# Side-chain substitutions in a minibinder for a DUF29 protein

The target was a DUF29 family protein from Cyanobacteriota.

Target sequence: MSPTMMRQFWSLVEGIRANIPVALDDNSLEQWLLRQLRSEQALNYRETAIFSNYIHSRLPLIRELVQEC

Starting minibinder: HLTRAEALEQAIGAMKLDLRIATEEYASFQRHIATVREGLETGEAVKEGEDADLSNEQQLAKALRERQDAIDLIARFTRAIAGLQILLDQ

Folding the sequences together gives this model.
């Protein structure tokens, strides 16, 4: 996971924060976030796998940051 | 549903890992930039790393962007960790 990929992901989360569907289970939320990333940029198979793993391991952090509002 | 303290501890731990990654990447980009700048001065193509297929000029532009992204992430994660630690201590 490169700094460029991390910046792209956290910029996305910050921009769509109010619309993130926190009621979804972990797998559904991960897939929803991946779809949002794809709407902003093309992802190849390797990039999709890297983002998927990162999101999966950061879901508790993502949920906490969204709920801070 | 985690307790508030457990959620904050997990969030802090995850961001400390990301901060370490961004810090290590910054150091790696600094070394690569120095190598590419030397190659630009000598005219020798830099063939190290994943970007060996790019020209020295392209490698420099990419490494400078990646270093800037690492700098921005270090600042973001440092601030977020400090904020979360304040909340945890309440």
């Amino acid at each position: 996971m490169s700094p460029t990929m991390m910046r792209q992901f956290w910029s996305l989360v910050e921009g769509i924060r109010a619309n993130i569907p926190v009621a979804l289970d972990d797998n559904s939320l991960e897939q929803w976030l991946l779809r949002q990333l794809r709407s902003e940029q093309a992802l190849n198979y390797r990039e999709t796998a890297i983002f998927s793993n990162y999101i999966h391991s950061r879901l508790p952090l993502i949920r906490e940051l969204v709920q801070e509002c | 549903h985690l307790t508030r303290a457990e959620a904050l501890e997990q969030a802090i731990g995850a961001m400390k890992l990301d901060l370490r990654i961004a810090t290590e990447e910054y150091a790696s980009f600094q070394r690569h930039i120095a190598t590419v700048r030397e190659g630009l001065e000598t005219g020798e193509a830099v063939k190290e790393g994943e970007d060996a297929d790019l020209s020295n000029e392209q490698q420099l532009a990419k490494a400078l962007r990646e270093r800037q992204d690492a700098i921005d992430l270090i600042a973001r994660f440092t601030r977020a960790i400090a904020g979360l630690q304040i909340l945890l201590d309440q």

All structures and binding effects here were computed rather than measured, and may be mistaken.

## 1. Mutant D69Q

D69Q, in the binder's second helix, lowered predicted affinity. Asp69 had formed a salt bridge with the target's Arg7, which neutral glutamine cannot do. The lost charge may have been responsible, though the mutant could not be placed reliably on the target. Asp69 stayed.

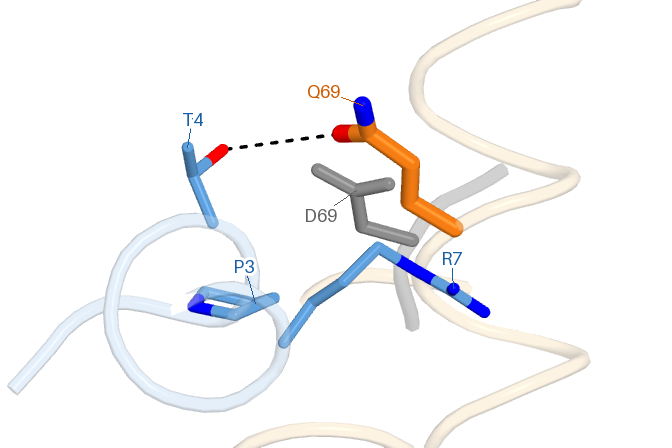
D69Q, with the old side chain in gray, the new one in orange, and target residues Pro3, Thr4 and Arg7 in blue. Only one of the repeated predictions is pictured each time, with dashes for its possible hydrogen bonds; the text follows the consensus of the predictions, so the two can differ.

## 2. Mutant R4K

With R4K, in the first helix, the modelled interaction was essentially unchanged. Arginine and lysine both made a salt bridge to the target's Glu64, suggesting that either positive side chain would serve. The parent sequence kept Arg4.

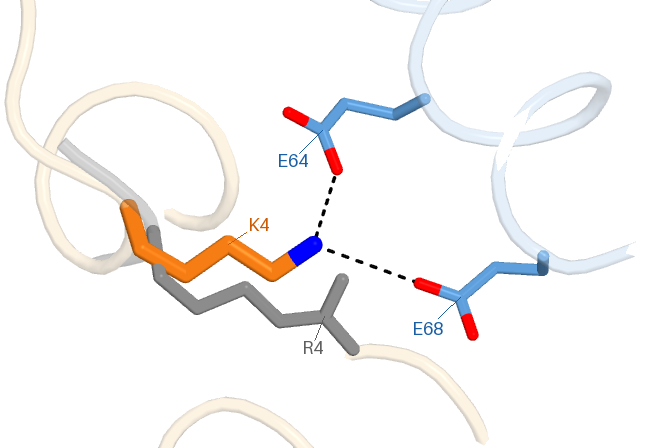
R4K beside target residues Glu64 and Glu68.

## 3. Mutant D18A

The first-helix substitution D18A was predicted to destabilize the complex. Asp18 had rested against the target's Met6 and Tyr54, hydrogen-bonding to Tyr54 and forming a salt bridge with Arg58. Alanine can supply neither polar interaction, a likely reason for the loss. Its binding geometry was uncertain, and it was dropped.

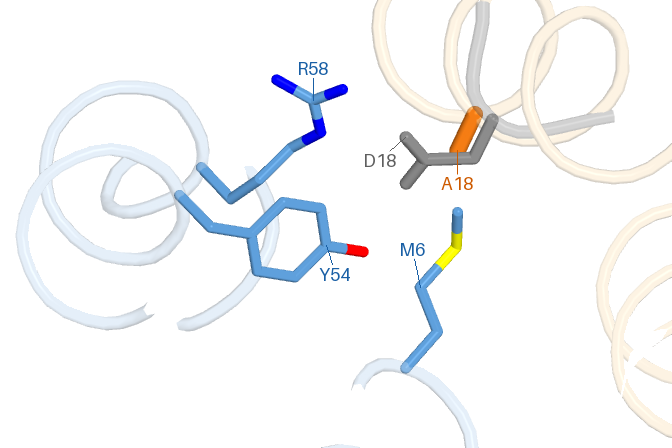
D18A overlaid on the parent's pose, with target residues Met6, Tyr54 and Arg58.

## 4. Mutant D18M

The D18M mutant was predicted to bind more weakly, and no dependable arrangement emerged for it. Methionine offers more nonpolar surface than alanine, but that apparently could not replace the carboxylate's bonds to the target's Tyr54 and Arg58. Asp18 remained.

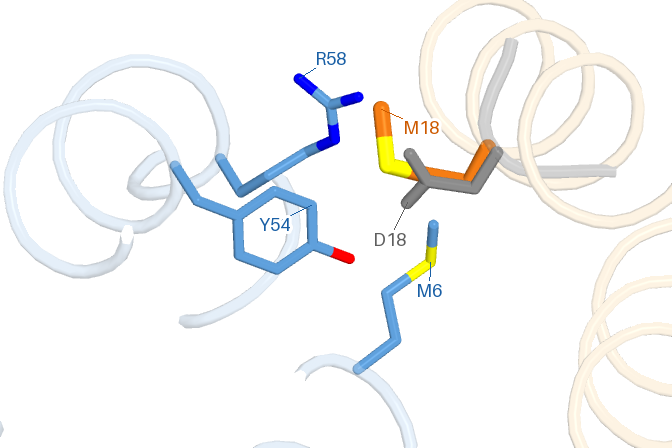
D18M superimposed on the parent's pose near target residues Met6, Tyr54 and Arg58.

## 5. Mutant A70D

Predicted affinity held about level with A70D. Ala70, in the second helix, had no consistent target contact, whereas aspartate formed a salt bridge with the target's Arg7. Perhaps this added little because the binder's Asp69 already paired with that arginine. The substitution was not kept.

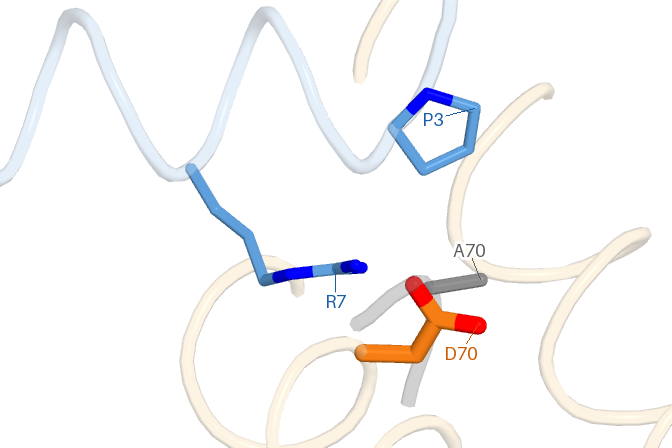
A70D with target residues Pro3 and Arg7.

## 6. Mutant E25V

E25V made the modelled interaction weaker and was discarded. Glu25, in the first helix, had lain against the target's Pro3. Valine is shorter and less suited to helices, so reach or helix stability may have suffered, but the mutant's placement was too uncertain to tell.

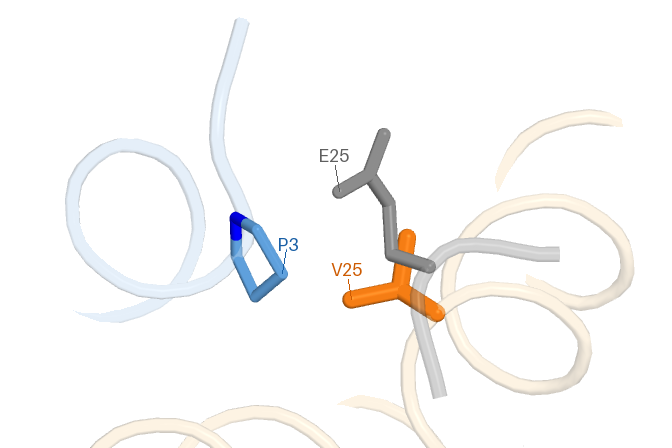
E25V next to the target's Pro3.

## 7. Mutant F77L

The modelled interface deteriorated with F77L. From the second helix, Phe77 had nestled against the target's Met6 and Trp10. Leucine is also hydrophobic but lacks the broad aromatic face that probably suited these neighbors, although its own contacts could not be established. Phe77 was retained.

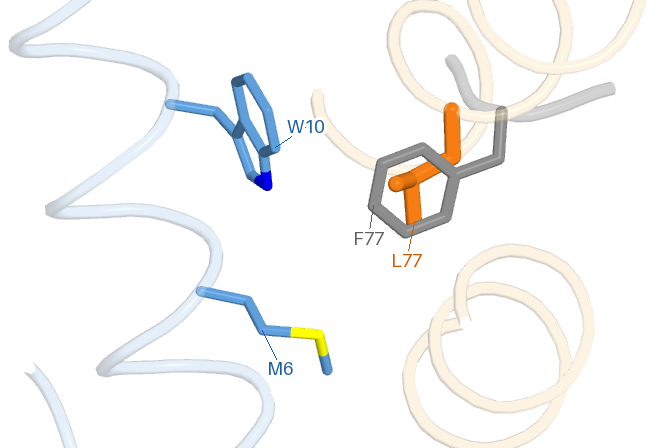
F77L alongside target residues Met6 and Trp10.

## 8. Mutant D69T

D69T was predicted to weaken binding and left the binder's position in doubt. Like glutamine, threonine is polar but uncharged, so both results pointed to the value of the salt bridge with the target's Arg7. The starting design remained the parent sequence.

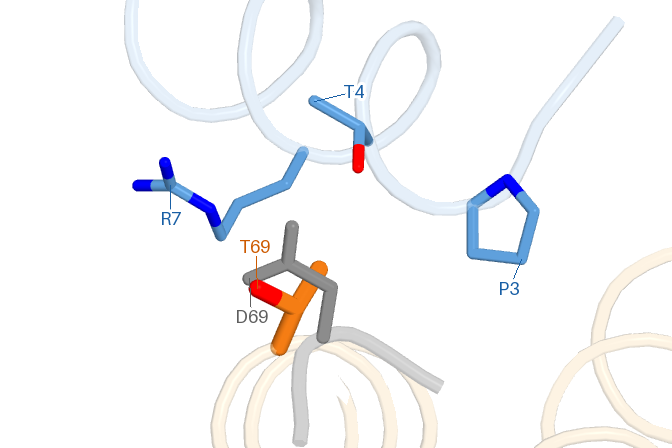
D69T with target residues Pro3, Thr4 and Arg7.

## 9. Mutant L87R

L87R, near the end of the second helix, made predicted affinity much higher. Leu87 had only grazed the target's Glu68, while arginine formed a salt bridge with Glu64. A positive charge plausibly suited this acidic patch better.

Elsewhere, the binder's Ala11 gained contact with the target's Glu64, and the binder's Glu66 gained hydrogen bonds to the target's Thr4, including its backbone. These may have contributed too. This mutant became the parent sequence.

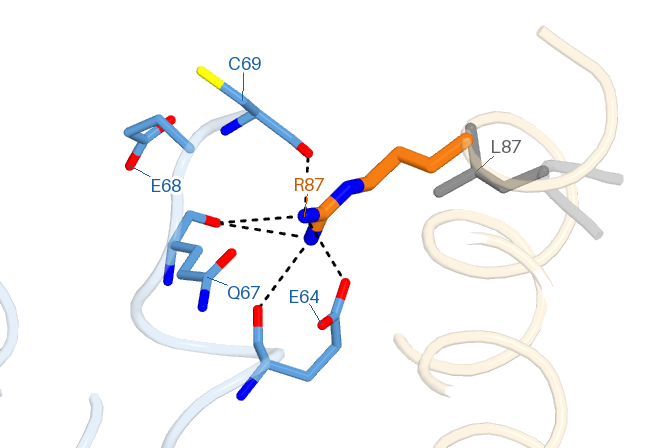
L87R with target residues Glu64, Gln67, Glu68 and Cys69.

## 10. Mutant R76F

R76F, in the second helix, made the modelled interaction far weaker. Arg76 had lain along the target's Trp10, hydrogen-bonded to its backbone and to Ser11, and formed a salt bridge with Glu14. Phenylalanine touched Trp10 and Glu14 without those polar bonds, which probably explained much of the decline.

The binder's Glu66 also lost its hydrogen bonds to the target's Thr4, and the salt bridge to the target's Arg7 passed from Asp69 to Asp72. Arg76 stayed.

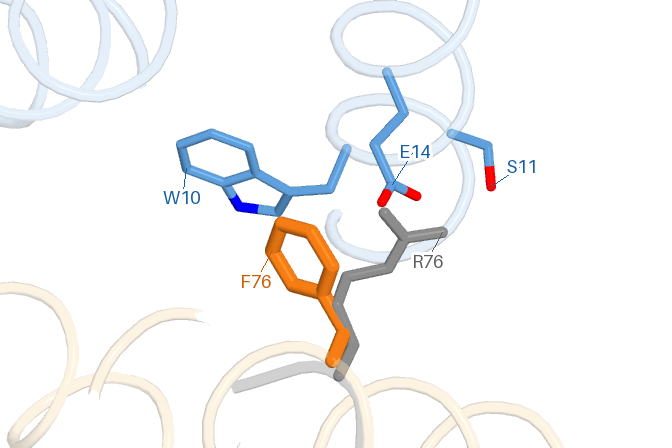
R76F beside target residues Trp10, Ser11 and Glu14.

## 11. Mutant R87A

Predicted affinity fell sharply with R87A. Alanine gave up the salt bridge to the target's Glu64 and found no lasting contact instead. The binder's Ala14 also lost contact with the target's Leu61, and the hydrogen bonds from the binder's Glu66 to Thr4 disappeared. This reinforced the case for a long, positive side chain, and Arg87 was kept.

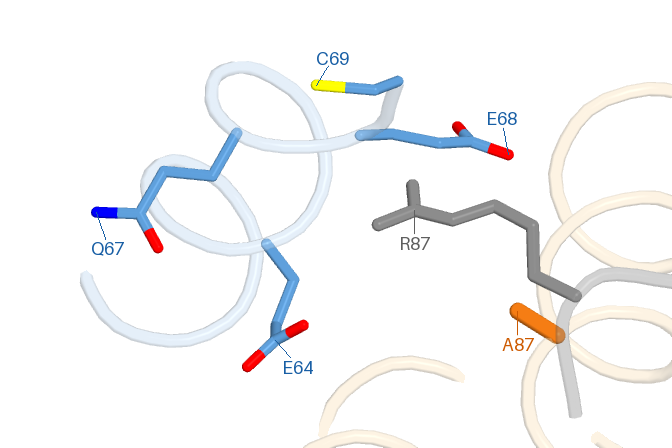
R87A with target residues Glu64, Gln67, Glu68 and Cys69.

## 12. Mutant A14L

The first-helix substitution A14L was predicted to stabilize the complex. Ala14 had touched only the target's Leu61, whereas leucine also reached Arg58 and Pro60, probably burying more nonpolar surface. The binder's Gln10 gained contact with Pro60 as well. A14L joined L87R in the parent sequence.

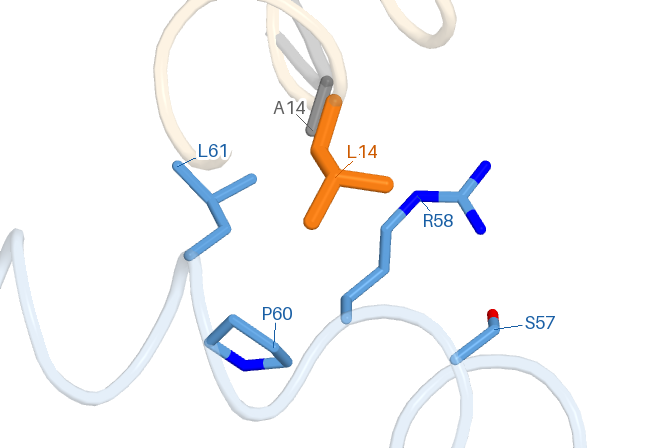
A14L among target residues Ser57, Arg58, Pro60 and Leu61.

## 13. Mutant M15W

M15W left predicted affinity about where it was. Met15, in the first helix, had contacted the target's Leu61, and tryptophan added Trp10 and Leu65, while the binder's Leu17 met the target's Arg58.

However, the binder's Ala11 and Leu84 lost touch with Leu61 and Leu65, respectively, and Arg87 lost a hydrogen bond to the backbone of the target's Glu64. Gains and losses may have cancelled out. Met15 remained.

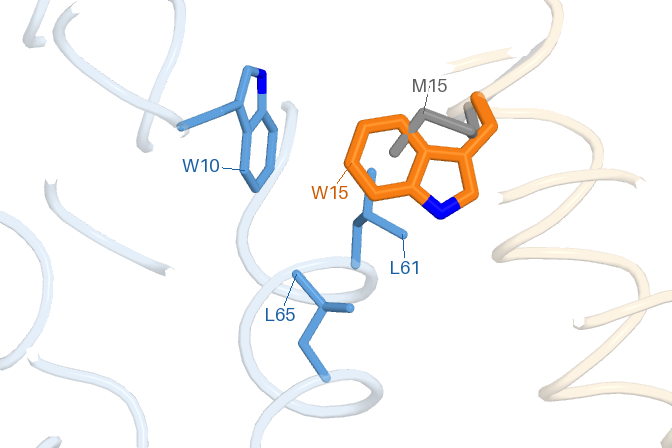
M15W with target residues Trp10, Leu61 and Leu65.

## 14. Mutant L73F

With L73F, the modelled interface deteriorated greatly. Leu73, in the second helix, had fitted against the target's Pro3, Met6 and Arg7. Phenylalanine met Met6 and Trp10 instead, and the binder shifted, suggesting that the ring was too bulky for the original fit.

On the first helix, Ala7 replaced Gln10 and Leu14 against the target's Pro60, and Ala11 lost the target's Glu64. Leu14 now touched the target's Ser57 and hydrogen-bonded through its own backbone to Arg58. The substitution was dropped.

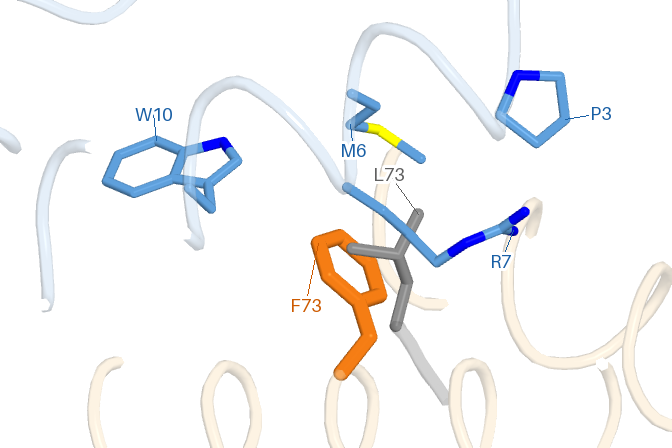
L73F with target residues Pro3, Met6, Arg7 and Trp10.

## 15. Mutant D18W

The D18W mutant was predicted to bind far more weakly, with no trustworthy placement on the target. Like alanine and methionine, tryptophan removed the carboxylate that engaged the target's Tyr54 and Arg58, and its bulk may have added crowding. Asp18 stayed.

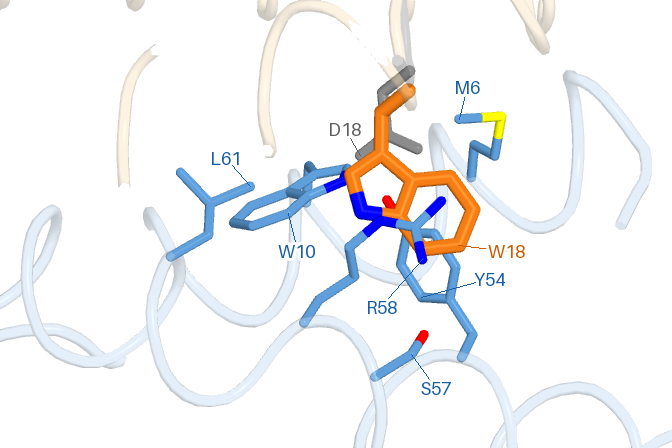
D18W overlaid on the parent's pose, with target residues Met6, Trp10, Tyr54, Ser57, Arg58 and Leu61.

## 16. Mutant A11I

A11I lowered predicted affinity. Ala11, in the first helix, had sat against the target's Leu61 and Glu64. Isoleucine kept both and added Pro60, but the binder's Gln10 and Leu14 lost that proline. Although the binder's Ile21 gained contact with the target's Met6, the larger side chain at position 11 seemed to disturb its neighbors' fit. Ala11 was retained.

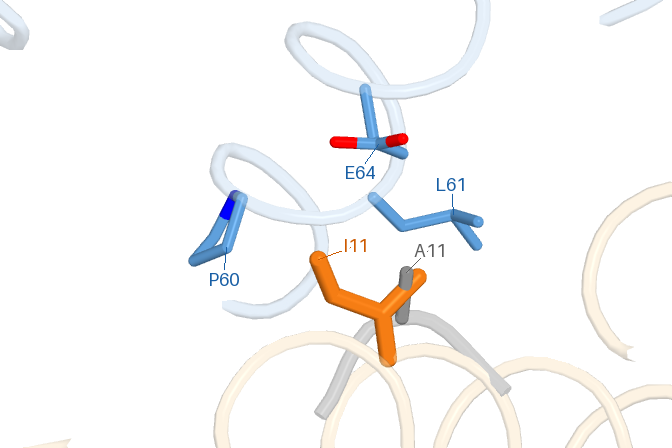
A11I beside target residues Pro60, Leu61 and Glu64.

## What this target wants from a binder

The best design overall was A14L/L87R, which had a confidently modelled interface and was predicted to bind much more tightly than the start.

Final sequence: HLTRAEALEQAIGLMKLDLRIATEEYASFQRHIATVREGLETGEAVKEGEDADLSNEQQLAKALRERQDAIDLIARFTRAIAGLQIRLDQ

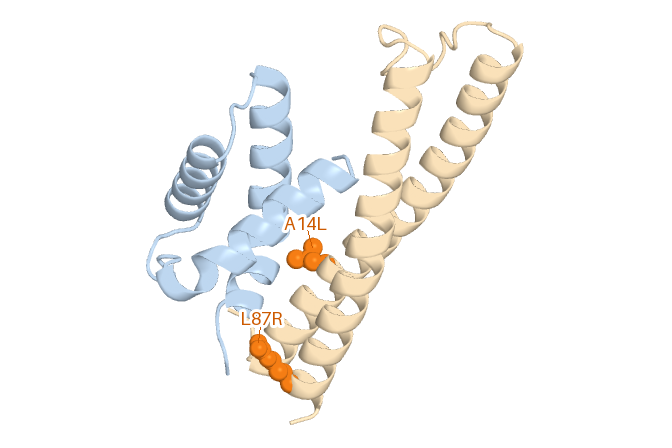
The final complex, with the target in pale blue, the binder in pale orange and the side chains changed by A14L/L87R as orange spheres.

The predictions favored matching the target's charges. Binder positions 18 and 69 did best as aspartates, facing the target's Arg58 and Arg7. Arginine was favored at 76, opposite the target's Glu14, and at 87, near its Glu64, although in the final model Arg87 hydrogen-bonded to that residue's backbone instead of forming a salt bridge. Position 4 accepted arginine or lysine.

At the binder's nonpolar positions, the predictions favored particular sizes: a small alanine at 11, leucine at 14 and 73, and an aromatic phenylalanine at 77. They argued against removing the charge at 18, 69, 76 or 87, adding bulk at 11 or 73, and replacing Glu25 with valine. Extra contacts alone were not enough, as aspartate at 70 and tryptophan at 15 each reached more of the target without raising predicted affinity.